The target was an RNase III domain-containing protein from Bacillota.

Target sequence: MDNEKIRLKMTELQEKIGYQFSDINWLSAAMKSEKIEVRNVGKNHKEYTNEGLATVGDAVLKAVISDFLYKGGVTRKGEITTRKSELENNKSFRKIMTDKKLIEYAYNNEYFQSDNPPKHKQVVNKKHDPYIEAIVGAVYYDAGFDKTKKWIIEWLLPLLEKYRLNN

Starting minibinder: SLFDDMTPGNRALFNRSFGRFLERFMASMEALGPVSAEEQHRRMEESLGRFLDRFAAKLARRRARGDDSPNDDD

The predicted pose of the binder on its target:
Amino acid sequence: MDNEKIRLKMTELQEKIGYQFSDINWLSAAMKSEKIEVRNVGKNHKEYTNEGLATVGDAVLKAVISDFLYKGGVTRKGEITTRKSELENNKSFRKIMTDKKLIEYAYNNEYFQSDNPPKHKQVVNKKHDPYIEAIVGAVYYDAGFDKTKKWIIEWLLPLLEKYRLNN
Amino acid sequence: SLFDDMTPGNRALFNRSFGRFLERFMASMEALGPVSAEEQHRRMEESLGRFLDRFAAKLARRRARGDDSPNDDD
């Protein structure tokens, strides 16, 4: 994959998500989805290369949403859990990716999704959407918690509200 | 809100503590090996909840002592 093409694509993407990276390589890592063998323990197990960032983003997003709900008057633990799950879920993430056309920036070692690769080489997100949470993780490593919280509240949360579950 | 009433020192402490939490969580998941997305989310929910509870307790103790330093006296 041509590194300059990746850089140009990520520069476009950061404008779409309203966050300017100090190190754009974090965004490249979030959008790269390559299936690799992780360990050799009796069975071949594969993970996508951006799942680590998605795990970080999951934690950041959960903390931010929980605080946002509490500050807004939702103080009962059970209600916070329910309201949070309506906002952060794979259906809502997938709608953001498709409606904002962010999936077009997903890539692997050979293709961007926008290149219409052969079916067996496509960047797959059919089962869940790691990209929203991976982007959150990328912003976190680039800017730290406080700036990531500000970006989530200003850009991501309105989209999560737009596509929340229960309709 | 946890974040709105913190002094700069306590905020810096949170940011470092949260970073350490993430490192520990990632290490525990790597040691566990592949799990379903549902199980990973459940484990994150539990671990993050414990971290936030412990940090809130630490913050309360620091406020009772008048400790606004950015460090936990390592």
């Amino acid at each position: 994959m041509d590194n300059e093409k990746i850089r140009l694509k990520m520069t476009e993407l950061q404008e779409k998500i309203g966050y300017q990276f100090s190190d754009i390589n974090w965004l490249s890592a979030a959008m790269k989805s390559e299936k690799i063998e992780v360990r050799n323990v009796g069975k071949n197990h594969k993970e996508y290369t951006n799942e680590g960032l998605a795990t970080v983003g999951d934690a950041v997003l959960k903390a931010v949403i929980s605080d946002f709900l509490y500050k807004g008057g939702v103080t009962r633990k059970g209600e916070i859990t329910t309201r949070k799950s309506e906002l952060e879920n794979n259906k809502s993430f997938r709608k953001i990716m498709t409606d904002k056309k962010l999936i077009e920036y997903a890539y692997n070692n050979e293709y961007f999704q926008s290149d219409n690769p052969p079916k067996h080489k496509q960047v797959v997100n059919k089962k869940h959407d790691p990209y929203i949470e991976a982007i959150v993780g990328a912003v976190y490593y680039d800017a730290g918690f406080d700036k990531t919280k500000k970006w989530i509240i200003e850009w991501l949360l309105p989209l999560l509200e737009k596509y929340r579950l229960n309709n | 809100s946890l974040f709105d009433d913190m002094t700069p020192g306590n905020r810096a402490l949170f940011n470092r503590s949260f970073g350490r939490f993430l490192e520990r969580f990632m290490a525990s998941m790597e040691a566990l090996g592949p799990v379903s997305a549902e199980e990973q989310h459940r484990r994150m929910e539990e671990s993050l909840g414990r971290f936030l509870d412990r940090f809130a307790a630490k913050l309360a103790r620091r406020r009772a002592r008048g400790d606004d330093s950015p460090n936990d006296d390592d």

All structures and outcomes here were computed rather than measured, and real binding may differ.

## Mutant 1

The binder's arginine 11, which lay against target Asp146 in a salt bridge, was changed to asparagine. Judged against the starting design, the mutant's predicted hold was looser. It could not be placed reliably on the target, perhaps because a short polar side chain supplied neither arginine's charge nor its packing surface.

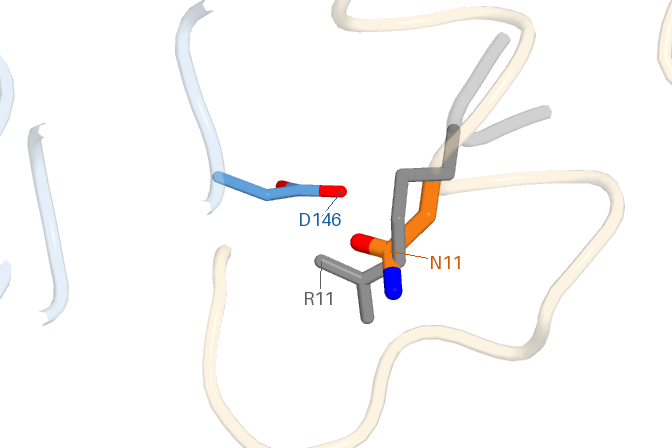
Arginine 11 to asparagine near target Asp146, with the old side chain gray, the new one orange and target residues blue. Throughout, dashed lines are the polar contacts of just the one model drawn; a bond that most other predictions lack is treated as absent in the text.

## Mutant 2

Glutamate 45 to tyrosine replaced the salt-bridge partner of target Lys84. This binder was expected to bind less strongly than the starting design. Its position was uncertain, but a bulky, neutral ring probably suited the lysine less well than an acid.

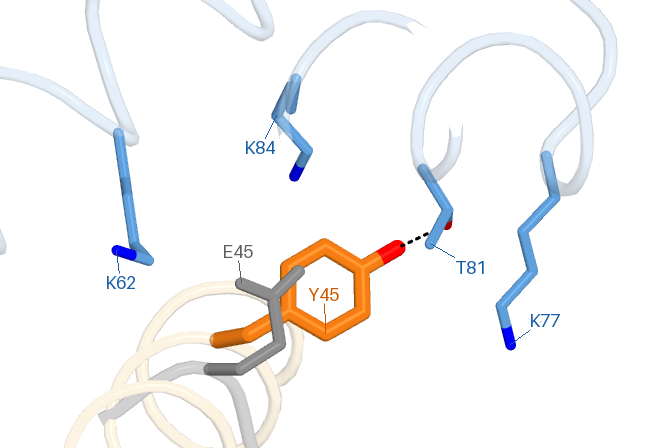
Glutamate 45 to tyrosine near target Lys62, Thr81 and Lys84.

## Mutant 3

Leucine 2 to tyrosine, leucine 22 to methionine and alanine 31 to valine came together. Leu2 had a backbone hydrogen bond to target Asp67, Leu22 rested on target Val56 and Tyr140, and Ala31 had no lasting contact. By the model's reckoning, this was a far weaker binder than the start. No dependable complex emerged, and no single substitution could be blamed.

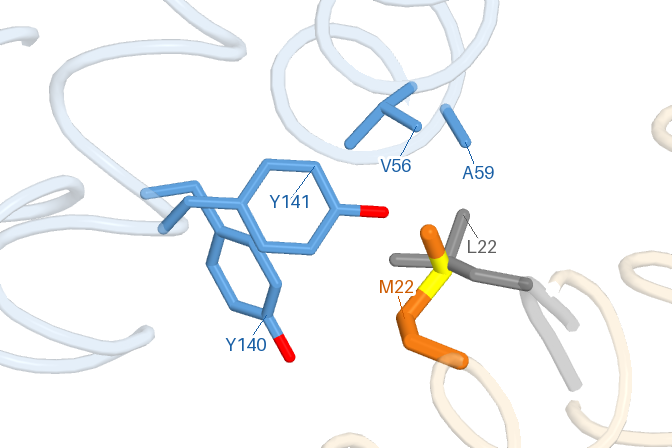
Leucine 22 to methionine near target Val56 and Tyr140.

## Mutant 4

Histidine 41, hydrogen-bonded from the binder's second helix to target Asp58, became serine. The predicted hold was firmer, making this the best design so far. Ser41 bonded to target Lys62 instead, suggesting that a small hydroxyl fitted this charged spot better than a ring.

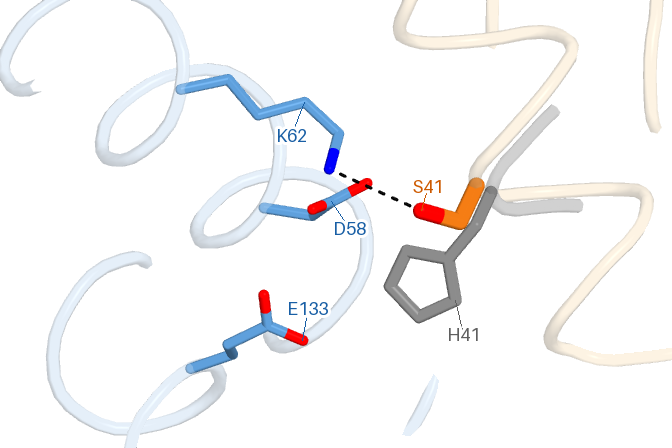
Histidine 41 to serine near target Asp58 and Lys62.

## Mutant 5

Asparagine 15 to glutamate altered a first-helix residue that only grazed target Phe145 and Asp146. The mutant was expected to bind more strongly, and Glu15 was carried forward with Ser41. It lay against target Phe145 and hydrogen-bonded to its backbone, while binder Met26 and Leu52 gained contact with target Val56 and Ala63, respectively. The longer reach apparently outweighed repulsion from nearby Asp146.

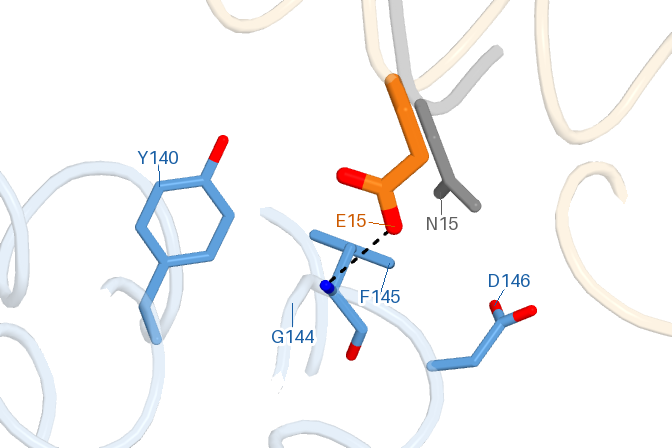
Asparagine 15 to glutamate near target Phe145 and Asp146.

## Mutant 6

This mutant combined phenylalanine 3 to valine, arginine 11 to methionine, glutamate 15 to aspartate and methionine 44 to glutamate. On the target, Phe3 had touched Ala63, Asp67, Phe145 and Lys149; Arg11 had paired with Asp146; Glu15 had held Phe145; and Met44 had covered Ala59 and Lys62.

The model rated it a far weaker binder than the best design so far. Its placement was unresolved. Shrinking Phe3 or putting a charge at position 44 could have spoiled the packing, though neither was tested alone.

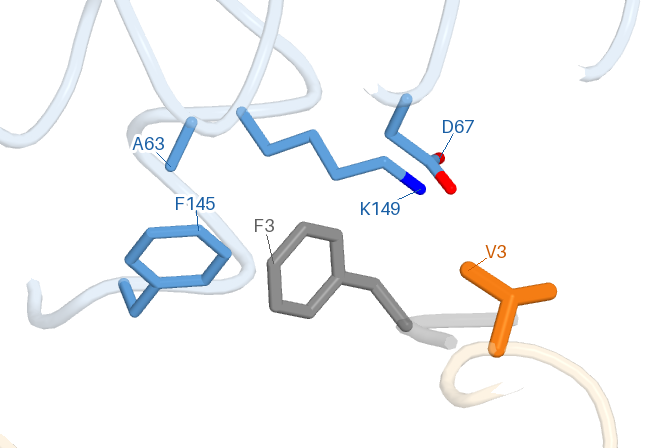
Phenylalanine 3 to valine, overlaid on the earlier pose, near target Ala63, Asp67, Phe145 and Lys149.

## Mutant 7

Arginine 50, on the second helix with no regular target partner, became glutamate. The predicted hold was about the same, and the substitution was not kept. Glu50 also found no partner, which probably explained why reversing the charge mattered so little.

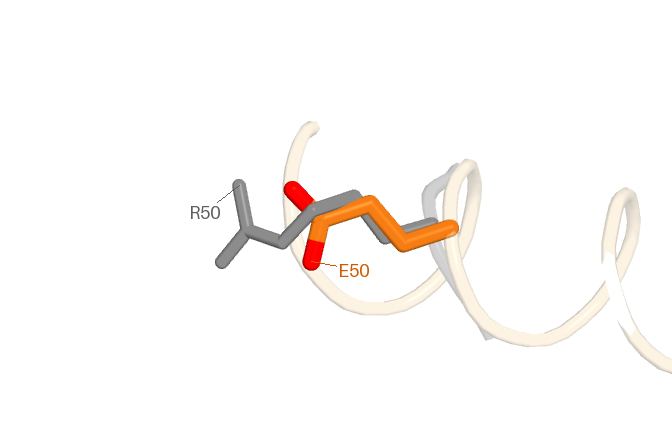
Arginine 50 to glutamate, with no target residue near enough to show.

## Mutant 8

Leucine 22 to glutamine and phenylalanine 25 to leucine were joined by glutamate 30 to lysine. Leu22 had covered target Val56 and Tyr140, Phe25 had met target Thr55, and Glu30 had no stable contact. The mutant was expected to bind far less strongly than the best design so far. The model settled on no clear arrangement; polar glutamine on a hydrophobic patch was one plausible cause.

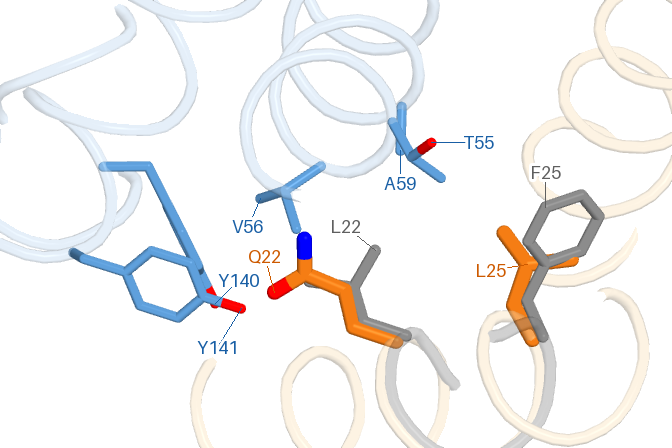
Leucine 22 to glutamine and phenylalanine 25 to leucine, overlaid on the earlier pose, near target Thr55, Val56 and Tyr140.

## Mutant 9

Methionine 44, lying across target Ala59 and Lys62, became isoleucine. By the model's reckoning, this made a far weaker binder. Ile44 touched target Asp58 and Ala59 but missed Lys62. Although binder Glu15 and Met26 gained contacts, Leu2 lost its bond to target Asp67, and Phe3 left target Ala63 and Lys149. Isoleucine branches close to the backbone, so it may have seated the binder differently from flexible methionine.

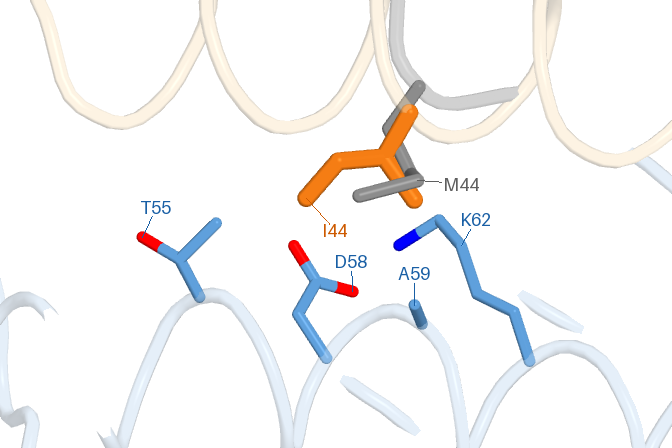
Methionine 44 to isoleucine near target Asp58, Ala59 and Lys62.

## Mutant 10

Leucine 48 to histidine changed a residue nestled against target Ala59, Lys62 and Ala63. Against the best design so far, the predicted hold was far looser. No trustworthy complex resulted, but a polar ring was probably a poor match for alanine methyl groups and lysine's hydrocarbon stem.

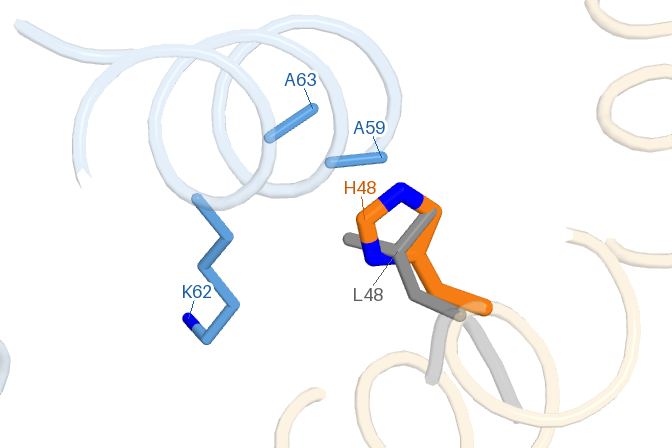
Leucine 48 to histidine near target Ala59, Lys62 and Ala63.

## Mutant 11

Arginine 11 to lysine, phenylalanine 14 to alanine and phenylalanine 25 to alanine altered the partners of target Asp146, Phe145 and Thr55, respectively. This binder was expected to bind far less strongly. Lys11 kept the salt bridge, but Ala14 lost contact and Ala25 only brushed Thr55. The binder's opening loop also lost contacts with target Asp67 and Lys71. Removing the aromatic rings seemed the likeliest cause.

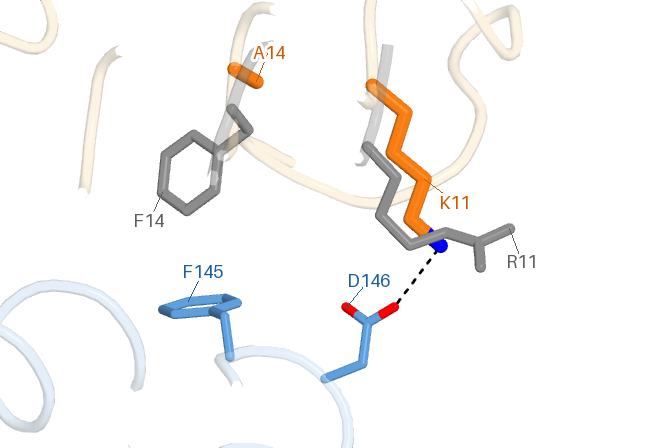
Arginine 11 to lysine and phenylalanine 14 to alanine near target Phe145 and Asp146.

## Mutant 12

Glutamate 30 to leucine, leucine 48 to methionine and leucine 52 to aspartate were combined. Glu30 had no steady partner, Leu48 sat on target Ala59, Lys62 and Ala63, and Leu52 shared Ala63. The model judged this a far weaker binder than the best design so far. Its contacts could not be established, though burying aspartate's charge against an alanine may have been costly.

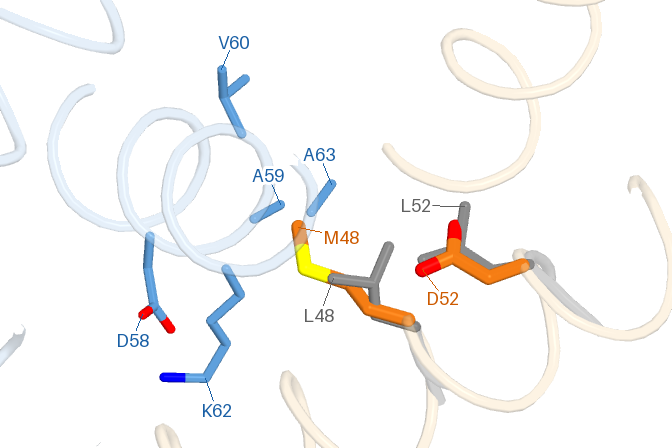
Leucine 48 to methionine and leucine 52 to aspartate, overlaid on the earlier pose, near target Ala59, Lys62 and Ala63.

## Mutant 13

Aspartate 4 to lysine accompanied phenylalanine 25 to histidine and glutamate 30 to aspartate. Asp4 had formed salt bridges with target Lys71 and Lys149 despite nearby target Asp67, Phe25 had rested on target Thr55, and Glu30 had been free. The predicted hold was far looser.

The binder shifted: Lys4 and His25 had no lasting contacts, Ser1 and Leu2 lost their bonds to target Asp67, and Asp30 hydrogen-bonded to target Tyr70. Repulsion between Lys4 and the target's lysines may have contributed.

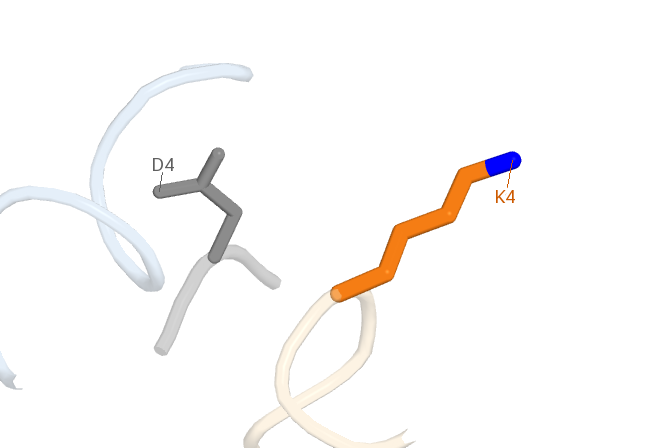
Aspartate 4 to lysine, with the old binder overlaid on the new pose and no target residue near enough to show.

## Mutant 14

This mutant carried glycine 9 to alanine, glutamate 45 to aspartate, alanine 60 to arginine and asparagine 71 to aspartate. Only Glu45 had consistently met the target, touching Lys62 and pairing with Lys84 near the like-charged Glu88. The mutant was expected to bind more strongly, and all four substitutions were kept.

Asp45 retained those neighbours, and the other three stayed unengaged. Binder Leu2 lost its bond to target Asp67, and Phe18 left target Phe145, so the contacts did not explain the gain. Alanine might have steadied the first helix better than glycine.

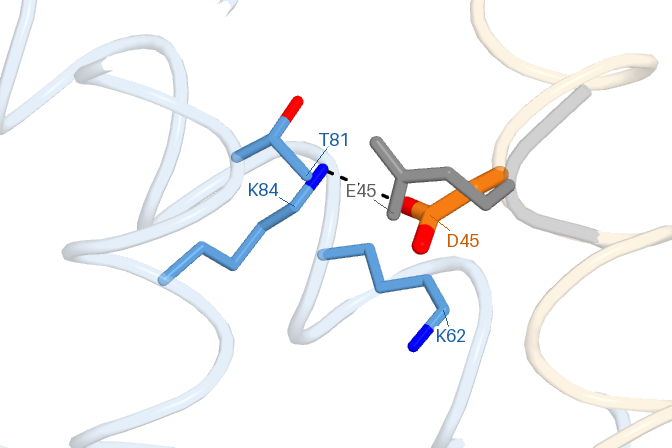
Glutamate 45 to aspartate near target Lys62, Thr81 and Lys84.

## Mutant 15

Asparagine 10 to glutamate, arginine 11 to methionine and phenylalanine 18 to leucine came together. Asn10 had no regular partner, Arg11 paired with target Asp146, and Phe18 covered target Ala59, Val60 and Tyr140. By the model's reckoning, this was a stronger binder than the best design so far, and all three were kept.

Glu10 stayed free, Met11 traded the salt bridge for packing against target Phe145, and Leu18 only skimmed Val60 and Tyr140. Binder Met44 also reached target Asp58. The new packing may have offset the losses, but no substitution was isolated.

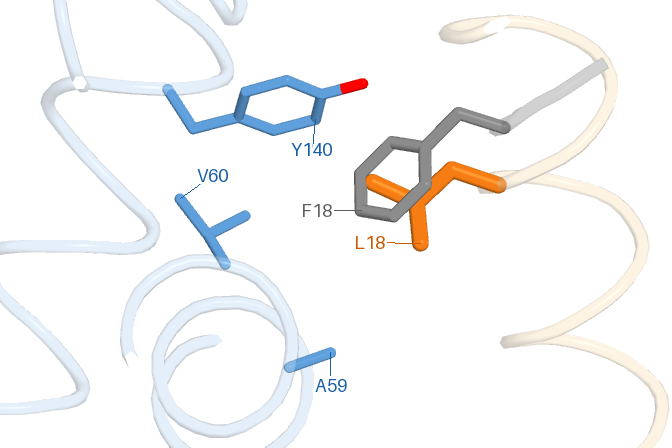
Phenylalanine 18 to leucine near target Ala59, Val60 and Tyr140.

## The resulting design

Mutant 15 was the best overall, predicted to bind far more strongly than the start. It carried Ala9, Glu10, Met11, Glu15, Leu18, Ser41, Asp45, Arg60 and Asp71.

Final sequence: SLFDDMTPAEMALFERSLGRFLERFMASMEALGPVSAEEQSRRMDESLGRFLDRFAAKLRRRRARGDDSPDDDD

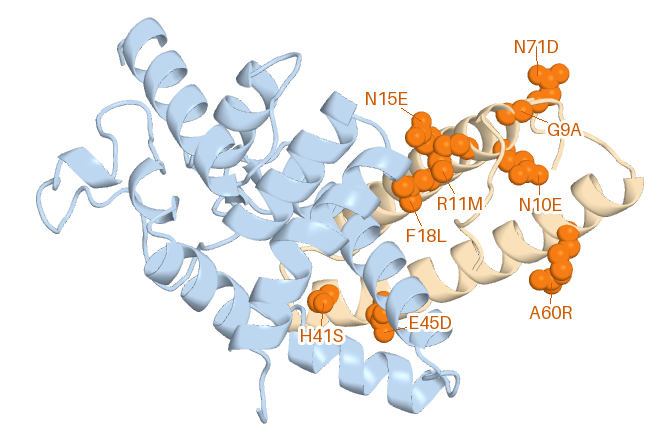
The final complex, with the target pale blue, the binder pale orange and side chains that differ from the start as orange spheres.

## What the predictions favored

The predictions favored hydrophobic side chains along the target helix from Thr55 to Ala63. Flexible Met44 and nonpolar Leu48 were the clearest cases in the binder, while combined substitutions suggested roles for Leu22, Phe25 and Leu52. Binder Phe3, Met11 and Phe14 gathered around target Phe145, whose backbone was within reach of a glutamate at position 15.

Around this core, the favored binder offered serine at 41 to target Lys62, an acid at 45 to target Lys84, and probably an acid at 4 to target Lys71 and Lys149. The salt bridge at binder position 11 and the ring at 18 were dispensable, at least in combination.

The predictions argued against asparagine at 11, isoleucine at 44, tyrosine at 45 and histidine at 48. Less directly, they discouraged shrinking the binder's rings at 3, 14 and 25, reversing the charge at 4, or putting polar side chains at 22, 44 and 52.